Q: The site on this target centres on a tryptophan, ringed by a lysine, glutamines and several acidic residues. What is the protein, and what is being fitted against it?

A: It is the [acyl-carrier-protein] S-malonyltransferase of Gammaproteobacteria, possibly one domain of it, an enzyme that supplies malonyl groups for fatty acid synthesis. The binder is a nanobody. Everything said here about structure or binding is computed; none of it has been measured.

Q: Here are the two sequences, each numbered straight through from its first residue.

Target: MKKFAMVFPGQGSQSVGMLAELATEYPIIIETFNQASDVLGYDLWKLVQQGPAEELNKTWQTQPALLAASVAIYRVWQENILI
Starting nanobody: QVQLVESGGGLVQAGGSLRLSCAASGNLRYSYIVGWYRQTPGSQRELVATIIIYRDGSAGNTNYVDSVKGRFTISGDNAKNTVYLQMSSLKPEDTAVYYCNLRRYDPREGRDYDYWGQGTQVTVSS

Modelled complex:
Amino acid sequence: MKKFAMVFPGQGSQSVGMLAELATEYPIIIETFNQASDVLGYDLWKLVQQGPAEELNKTWQTQPALLAASVAIYRVWQENILI
Amino acid sequence: QVQLVESGGGLVQAGGSLRLSCAASGNLRYSYIVGWYRQTPGSQRELVATIIIYRDGSAGNTNYVDSVKGRFTISGDNAKNTVYLQMSSLKPEDTAVYYCNLRRYDPREGRDYDYWGQGTQVTVSS
């Protein structure tokens, strides 16, 4: 197996609508955000998809949004690329 | 655990309009993807349109195949757990059985799961 590293984006990489197209192919993306939403007490997926951008850009929204996005991408990679 | 019932199909003249409904019941507390598919005899089901439904039942991003863009509109009614396909400028090639699909990840089974309705016939005469 090749060695690899997973790198994850920092604050400032978020955008309204991020992952929208990929989520139609991989429902685990939406499920990952649903798990985050259960912990946070609000719909993080809806915030990421609809904004407004000024709300998404607040640090307390940006950090969970990017973490959830990174975990979601990792899960897609883990379930669809690893042997 | 989720049940889907389509309605609104029928016979319509070319150029006409129909509105299909997909009523969902069961455990709908999470975000999910609803799609309309269609199938003619001897062919595979083909995607027509998708819509994302959020946890509060409100509708999000939509997507359409090129052959229906500008003619079909997918929408949701969060009060009724219902997704619609408004079909306008219908053509004979739109004749098919239309199926509603709900798709989400099931964490208990660790995989994607699809729920299908039984379909509704749309027939477009020239």

That makes the tryptophan target Trp45. How does the starting nanobody meet it?

A: In the model, CDR2 covers it: Ile52 and Tyr54 both pack there, and Tyr54 also lies along target Lys46, Gln49 and Gln50. Next to them, Arg55 pairs with target Asp38, and Asp56 with target Lys46. CDR3 sits on target Pro27 and its neighbours. This design is the first reference.

Q: The first step makes three swaps: threonine in place of Ile52, tyrosine in place of Arg104 and arginine in place of Tyr105. Ile52 packs on target Trp45. In CDR3, Arg104 just grazes target Pro27, while Tyr105 packs on target Pro27, Ile28 and Glu31 and hydrogen-bonds to target Glu79. What happens?

A: Predicted affinity decreases sharply, and the reference stays. The model finds no reliable placement for the new side chains, so their contacts can't be described. Threonine is smaller and more polar than isoleucine, and arginine lacks tyrosine's ring, so either could hurt; the step can't separate them.

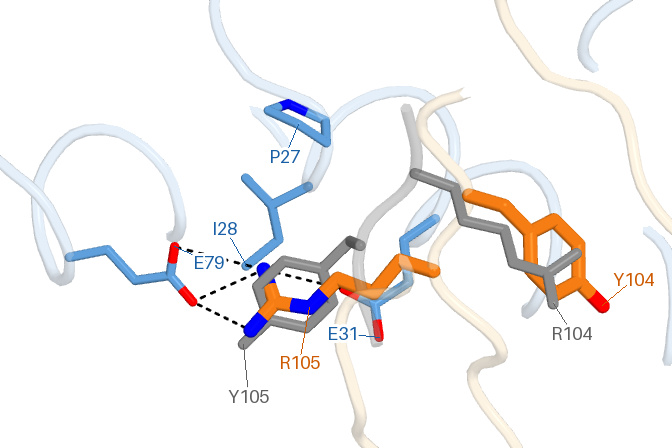
Arginine in place of Tyr105 and tyrosine in place of Arg104, near target Pro27, Ile28, Glu31 and Glu79; old side chains are gray, new ones orange and target residues blue. Only one of the repeated predictions is pictured each time, with dashes for its possible hydrogen bonds; only those that persist from model to model count as bonds in the text.

Q: Next, arginine in place of Tyr30, methionine in place of Val34 and phenylalanine in place of Tyr54. Tyr30, in CDR1, packs on target Asn34. Val34 has no steady contact with the target. Tyr54 packs on target Trp45, Lys46, Gln49 and Gln50.

A: Predicted affinity increases, and the triple variant becomes the reference. Arg30 still packs on target Asn34 and adds salt bridges to target Glu31 and Asp38. Phe54 repeats the tyrosine's contacts, and Met34 touches nothing steadily. A positive charge facing two acids is the likeliest source of the gain, though the swaps came together.

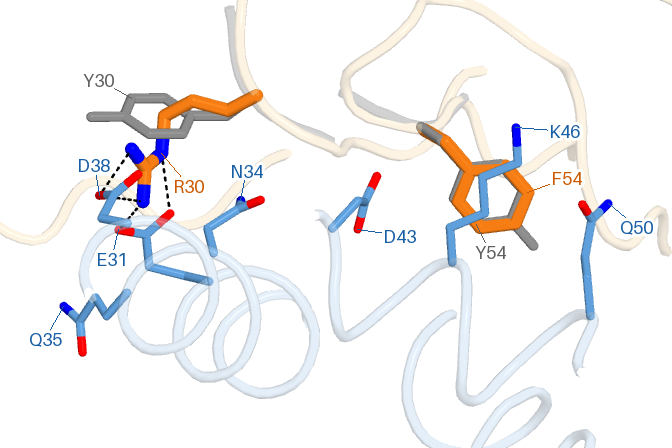
Phenylalanine in place of Tyr54 and arginine in place of Tyr30, with target Glu31, Asn34, Gln35, Asp38, Asp43, Lys46 and Gln50.

Q: Now a single swap in CDR2: aspartate in place of Ser58, which hydrogen-bonds to target Lys46.

A: Predicted affinity barely moves, so the reference is kept. Asp58 forms a salt bridge with target Lys46, and the neighbouring Asp56 now packs on that lysine too. Since Asp56 already pairs with the same lysine, a second acid may simply be redundant.

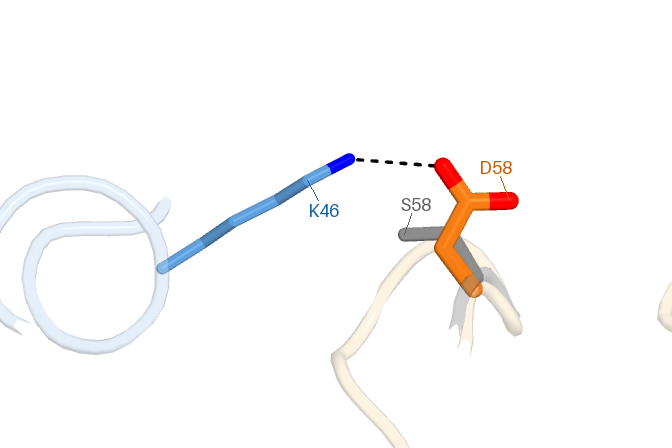
Aspartate in place of Ser58, beside target Lys46.

Q: This step puts tyrosine in place of Phe54 and alanine in place of both Arg103 and Pro107. Phe54 covers target Trp45, Lys46, Gln49 and Gln50; in CDR3, Arg103 packs on target Pro27 and Pro107 on target Glu31.

A: Here predicted affinity decreases, and the reference stands. Tyr54 keeps all the phenylalanine's contacts, whereas Ala103 only brushes target Pro27 and Ala107 only brushes target Gln35. Lost CDR3 packing is a reasonable suspect, because alanine is so much smaller, but the three swaps are not separated.

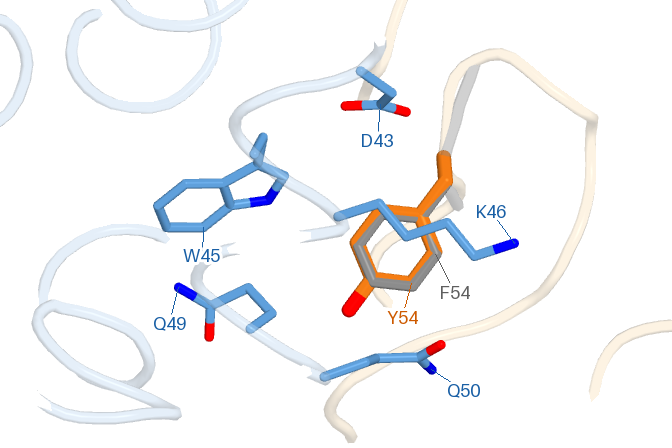
Tyrosine in place of Phe54, with target Asp43, Trp45, Lys46, Gln49 and Gln50.

Q: What about tyrosine in place of Phe54 alone, with the same starting contacts?

A: Predicted affinity is essentially unchanged, and the reference remains. Tyr54 packs on the same four target residues, though Ile52 loses its packing on target Trp45. Both side chains offer an aromatic ring, which is probably what matters here. It also suggests that phenylalanine contributed little to the earlier gain.

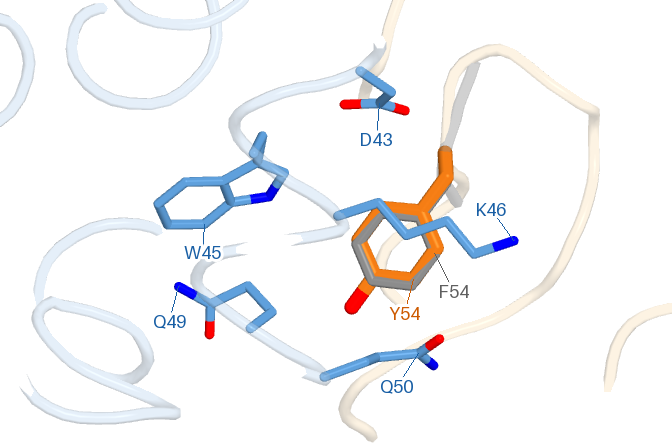
Tyrosine in place of Phe54 as a lone swap, with target Asp43, Trp45, Lys46, Gln49 and Gln50.

Q: Then leucine in place of Ile33, leucine in place of Ile52 and tyrosine in place of Phe54. Ile33, in CDR1, packs on target Thr24, Pro27 and Ile30; Ile52 packs on target Trp45; Phe54 has the contacts already given.

A: No real change in predicted affinity, and no change of reference. Leu33 keeps only target Thr24, and Leu52 merely skims target Ile30, Trp45 and Gln49. Tyr54 keeps its packing and gains a hydrogen bond to target Gln50, while a backbone hydrogen bond from Ala59 to that glutamine disappears. All three swaps preserve greasy or aromatic character, which may be why the design tolerates them.

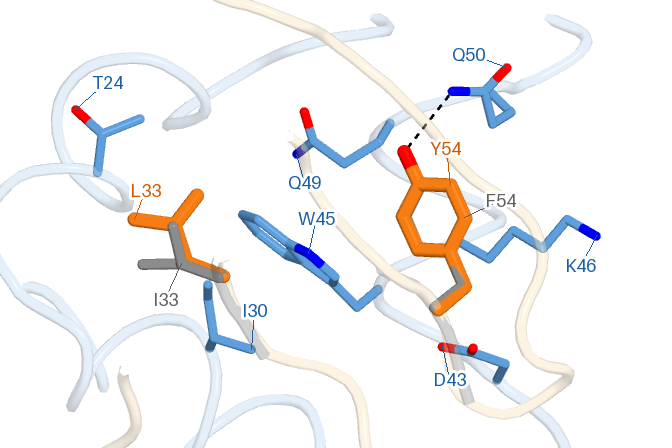
Tyrosine in place of Phe54 and leucine in place of Ile33, with target Thr24, Ile30, Asp43, Trp45, Lys46, Gln49 and Gln50.

Q: Next come serine in place of Arg30, glutamine in place of Ile33 and tyrosine in place of Asp112. Arg30 bridges target Glu31 and Asp38 and packs on target Asn34; Ile33 packs on target Thr24, Pro27 and Ile30; Asp112, in CDR3, packs on target Pro27.

A: Predicted affinity decreases sharply, so the reference holds. Tyr112 actually gains contacts, packing on target Pro27, Ile28 and Glu79 and hydrogen-bonding to Glu79. Gln33 packs on target Thr24 and hydrogen-bonds to its backbone. Ser30, however, keeps only target Asn34, and an uncharged serine can't replace the salt bridges. That loss may outweigh the gains, although contacts from Ile52, Arg55 and Ala59 weaken as well.

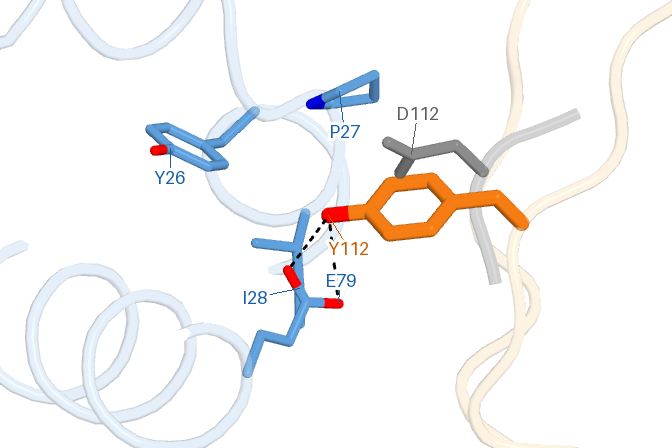
Tyrosine in place of Asp112, with target Tyr26, Pro27, Ile28 and Glu79.

Q: Back to position 54, with lysine in place of Phe54, the residue that packs on target Trp45, Lys46, Gln49 and Gln50.

A: Predicted affinity decreases sharply from this swap alone, and the reference is retained. The model can't place the variant with confidence. Lysine has no ring to lay on the tryptophan, and its positive charge would sit near target Lys46, so a poor fit is a fair inference.

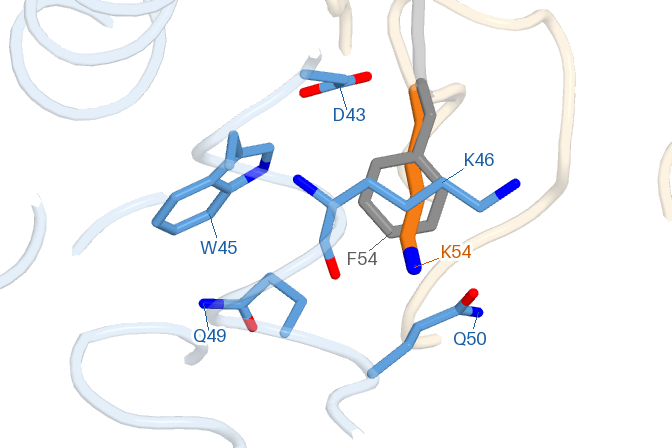
Lysine in place of Phe54, laid onto the earlier design's pose, with target Asp43, Trp45, Lys46, Gln49 and Gln50.

Q: Now histidine in place of Tyr32, with alanine again in place of Arg103 and Pro107. Tyr32, in CDR1, makes only marginal contact with target Ile30; Arg103 packs on target Pro27 and Pro107 on target Glu31.

A: Predicted affinity stays level, and so does the reference. His32 touches target Ile30 as lightly as the tyrosine did. Ala103 and Ala107 lose most of their packing, and the backbone hydrogen bond from Ala59 to target Gln50 goes. The contacts don't show why the two alanines are tolerated here, so their cost remains uncertain.

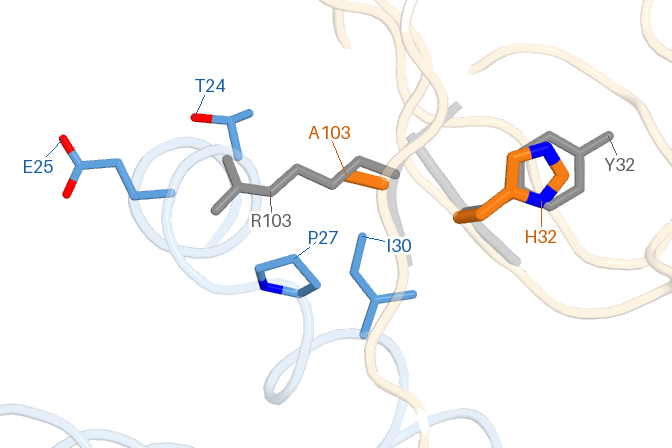
Alanine in place of Arg103 and histidine in place of Tyr32, with target Thr24, Glu25, Pro27 and Ile30.

Q: A single swap follows: leucine in place of Ile52, which packs on target Trp45.

A: Predicted affinity increases, and Leu52 enters the reference. It packs on target Gln49 as well as Trp45. Asn61 gains a hydrogen bond to target Gln50, while Ala59 loses its own to the same residue. Leucine is as greasy as isoleucine but differently branched, which may let it cover more of this surface.

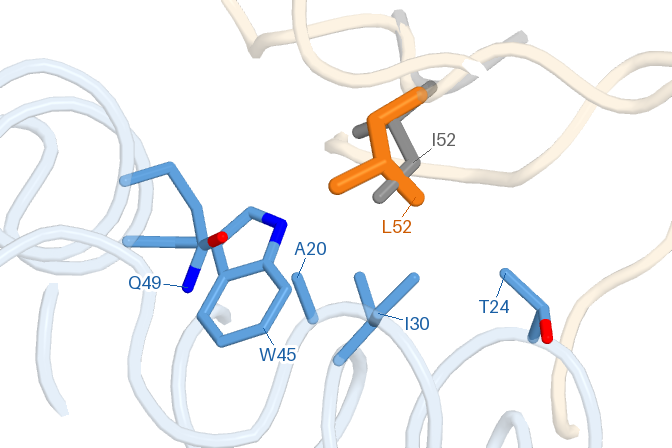
Leucine in place of Ile52, with target Ala20, Thr24, Ile30, Trp45 and Gln49.

Q: In CDR3, isoleucine replaces Arg103 and tyrosine replaces Arg104. Arg103 packs on target Pro27, and Arg104 hardly reaches it.

A: Predicted affinity decreases sharply; the reference is not replaced. Yet Ile103 still packs on target Pro27, and Tyr104 still grazes it. Elsewhere, Ile33 leaves that proline, Arg55 loses a hydrogen bond to target Asn34, and Ser31 newly packs on target Trp45. These shifts don't readily explain so large a fall.

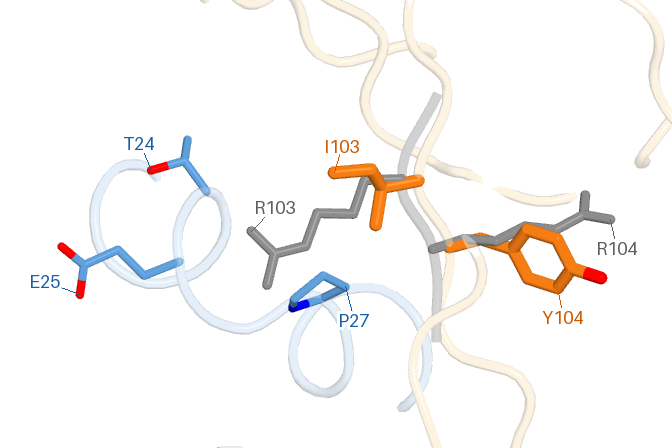
Isoleucine in place of Arg103 and tyrosine in place of Arg104, with target Thr24, Glu25 and Pro27.

Q: The next step has histidine in place of Ser31, methionine in place of Tyr105 and arginine in place of Gly110. The backbone of Ser31, in CDR1, hydrogen-bonds to target Asn34. Tyr105 packs on target Pro27, Ile28, Glu31 and Glu79 and hydrogen-bonds to Glu79. Gly110, also in CDR3, barely meets target Glu79.

A: Again predicted affinity decreases sharply, leaving the reference as it was. No dependable pose emerges, so any new contacts are unknown. Methionine can't supply tyrosine's ring or hydroxyl, which may matter, but the two bulkier swaps could be equally to blame.

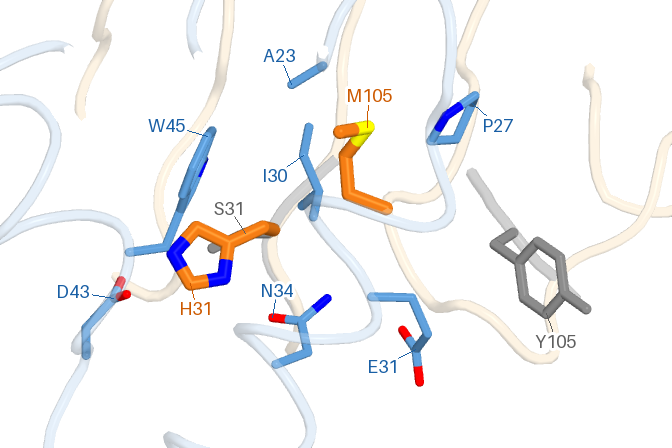
Methionine in place of Tyr105 and histidine in place of Ser31, laid onto the earlier design's pose, with target Ala23, Pro27, Ile30, Glu31, Asn34, Asp43 and Trp45.

Q: Three arginines change together: asparagine in place of Arg30, serine in place of Arg55 and lysine in place of Arg103. Arg30 bridges target Glu31 and Asp38 and packs on target Asn34. Arg55 bridges target Asp38, hydrogen-bonds to target Asn34, packs on target Ser37 and Asp43, and uses its backbone to hydrogen-bond to Asp43. Arg103 packs on target Pro27.

A: Predicted affinity decreases, though not drastically, and the reference stays put. Asn30 still packs on target Asn34, Ser55 makes two hydrogen bonds to target Asp43, one through its backbone, and Lys103 still packs on target Pro27. All the salt bridges to target Glu31 and Asp38 are gone, which probably matters on an acidic patch.

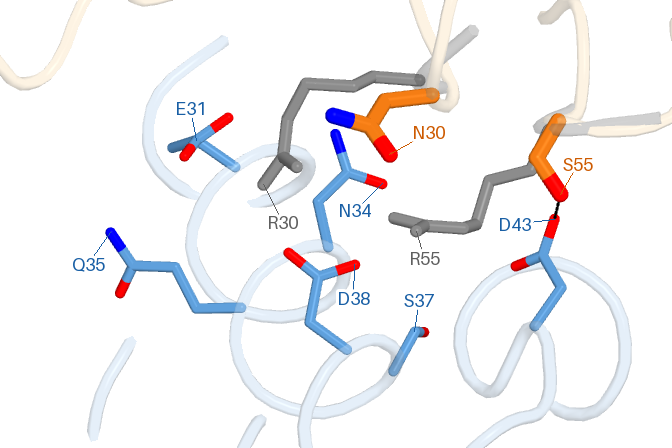
Serine in place of Arg55 and asparagine in place of Arg30, with target Glu31, Asn34, Gln35, Ser37, Asp38 and Asp43.

Q: Next, lysine in place of Arg30, tryptophan in place of Tyr32 and tryptophan in place of Asp112. Arg30 has the salt bridges just described, Tyr32 skims target Ile30, and Asp112 packs on target Pro27.

A: A sharp decrease in predicted affinity, with the reference unchanged. The model gives no trustworthy placement. Lysine keeps the positive charge, so two bulky tryptophans may be the larger problem, but nothing here isolates them.

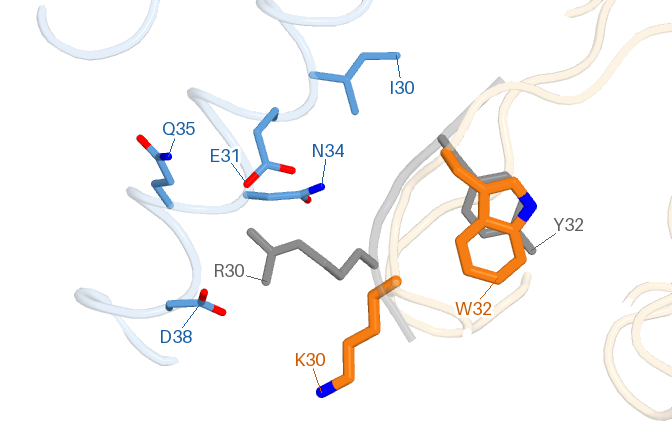
Lysine in place of Arg30 and tryptophan in place of Tyr32, with target Ile30, Glu31, Asn34, Gln35 and Asp38.

Q: Now asparagine in place of Arg55, leucine in place of Ser58 and valine in place of Tyr105. Arg55 grips target Asp38, Asn34, Ser37 and Asp43; Ser58 hydrogen-bonds to target Lys46; Tyr105 packs on target Pro27, Ile28, Glu31 and Glu79, with a hydrogen bond to Glu79.

A: Predicted affinity decreases sharply, and the reference survives. Asn55 keeps only target Asp43, Leu58 barely touches target Lys46, and Val105 keeps only target Pro27 and Ile28. A new salt bridge from Arg104 to target Glu31 doesn't rescue the design. Each swap removes polar or charged contacts, a plausible shared cause.

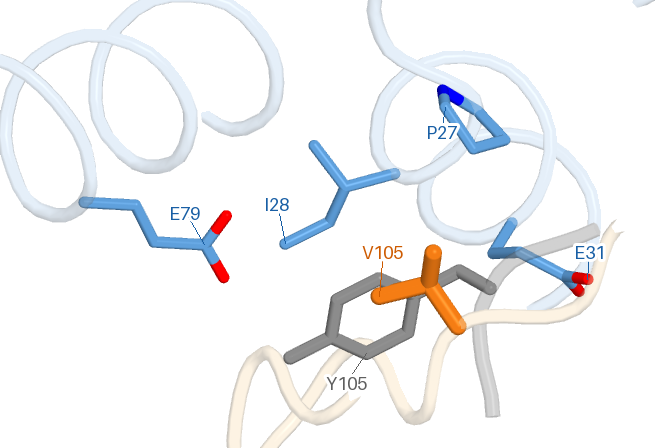
Valine in place of Tyr105, with target Pro27, Ile28, Glu31 and Glu79.

Q: Two CDR1 swaps: histidine in place of Tyr32 and valine in place of Ile33. Tyr32 only skims target Ile30, while Ile33 packs on target Thr24, Pro27 and Ile30.

A: Predicted affinity increases, and both swaps join the reference. His32 is as peripheral as before, and Val33 packs only on target Thr24. Asn61 adds a hydrogen bond to target Gln49. With less packing at position 33, the contacts don't really account for the gain, nor is it clear which swap brings it.

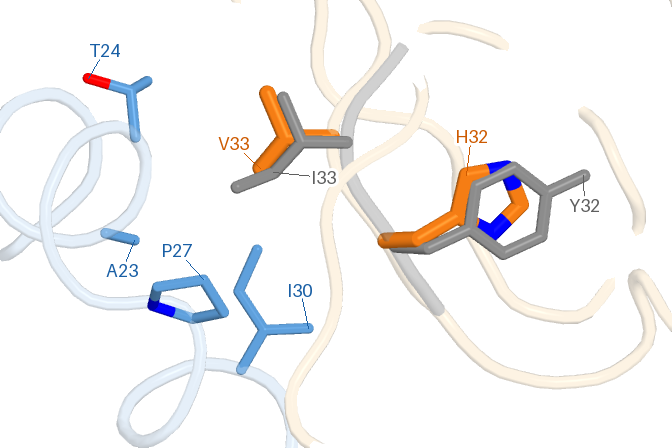
Valine in place of Ile33 and histidine in place of Tyr32, with target Ala23, Thr24, Pro27 and Ile30.

Q: Then tyrosine in place of Arg104, which just touches target Pro27, and alanine in place of Pro107, which packs on target Glu31.

A: Predicted affinity decreases, and the reference is kept. Tyr104 still just touches target Pro27, and Ala107 even adds a backbone hydrogen bond to target Glu31. But Arg30 loses target Asn34 and its salt bridge to target Asp38, and Ser31 loses its backbone hydrogen bond to Asn34. The weakened charge pairing is a likely contributor.

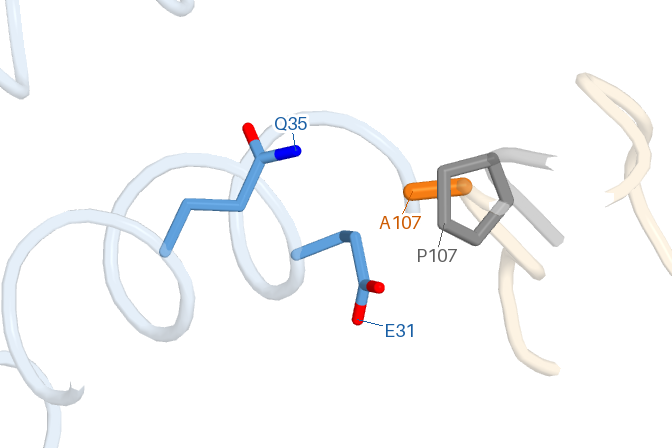
Alanine in place of Pro107, with target Glu31 and Gln35.

Q: Tyrosine again replaces Arg104, now with phenylalanine in place of Arg29. Arg29, in CDR1, has no steady target contact, and Arg104 has its slight one with target Pro27.

A: Predicted affinity is about even, so the reference stays. Phe29 makes no steady contact either, and Tyr104 grazes the same proline. Both positions lie at the margin of the interface, which fits the flat result.

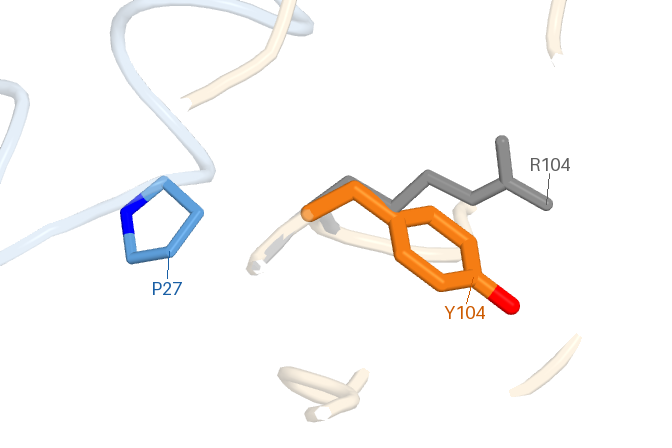
Tyrosine in place of Arg104, near target Pro27.

Q: And isoleucine in place of Leu52, with alanine in place of Pro107? Leu52 packs on target Trp45 and Gln49, and Pro107 on target Glu31.

A: Predicted affinity decreases, and the reference is unchanged. Ile52 keeps target Trp45 but loses Gln49, Ala107 only grazes target Gln35, and Asn61 loses its contacts with target Ala20, Gln49 and Gln50. Smaller coverage by both new side chains probably contributes.

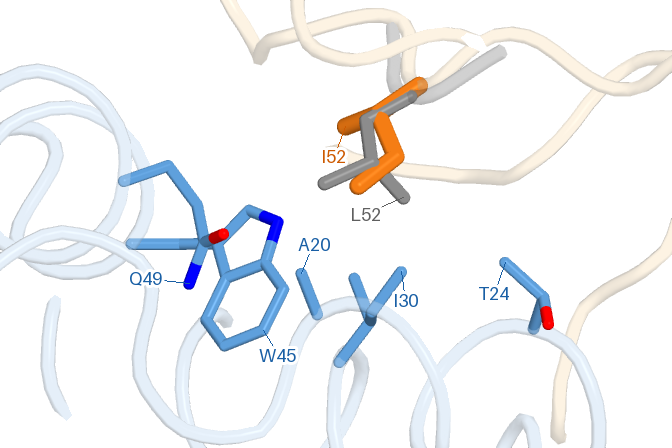
Isoleucine in place of Leu52, with target Ala20, Thr24, Ile30, Trp45 and Gln49.

Q: So which design finishes as the overall best?

A: The reference set by histidine at 32 and valine at 33. It also carries Arg30, Met34, Leu52 and Phe54. Its predicted affinity is far higher than the starting design's, though the modelled interface earns only moderate confidence.

Final nanobody: QVQLVESGGGLVQAGGSLRLSCAASGNLRRSHVMGWYRQTPGSQRELVATILIFRDGSAGNTNYVDSVKGRFTISGDNAKNTVYLQMSSLKPEDTAVYYCNLRRYDPREGRDYDYWGQGTQVTVSS

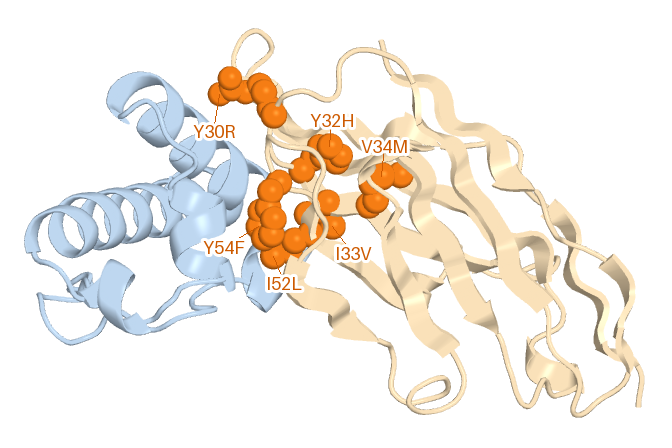
The whole final complex, with the target in pale blue, the binder in pale orange, and side chains that differ from the start as orange spheres.

Q: What, then, does this target want from a binder?

A: The predictions favor an aromatic ring at position 54, over target Trp45 and its neighbours. Phenylalanine and tyrosine do about equally well, and lysine is the clearest thing to avoid. At position 52 they favor leucine, which also reaches target Gln49.

Facing target Glu31 and Asp38, they favor arginine at 30 and 55. Every step that removes either one lowers predicted affinity, though always alongside other swaps. For target Lys46, Asp56 supplies the opposite charge; at 58, serine suffices and aspartate adds nothing clear.

In CDR3, Tyr105 appears worth keeping for its reach across target Pro27, Ile28, Glu31 and Glu79: all three steps that replace it fall sharply, again in company. Position 33 seems to suit a modest greasy side chain, with valine in the best design and polar glutamine in a poor one. Trimming Pro107 to alanine usually costs something, but not always, and the evidence on Arg103 is similarly mixed. Positions 29 and 104 look more permissive, although tyrosine at 104 also appears in failing combinations.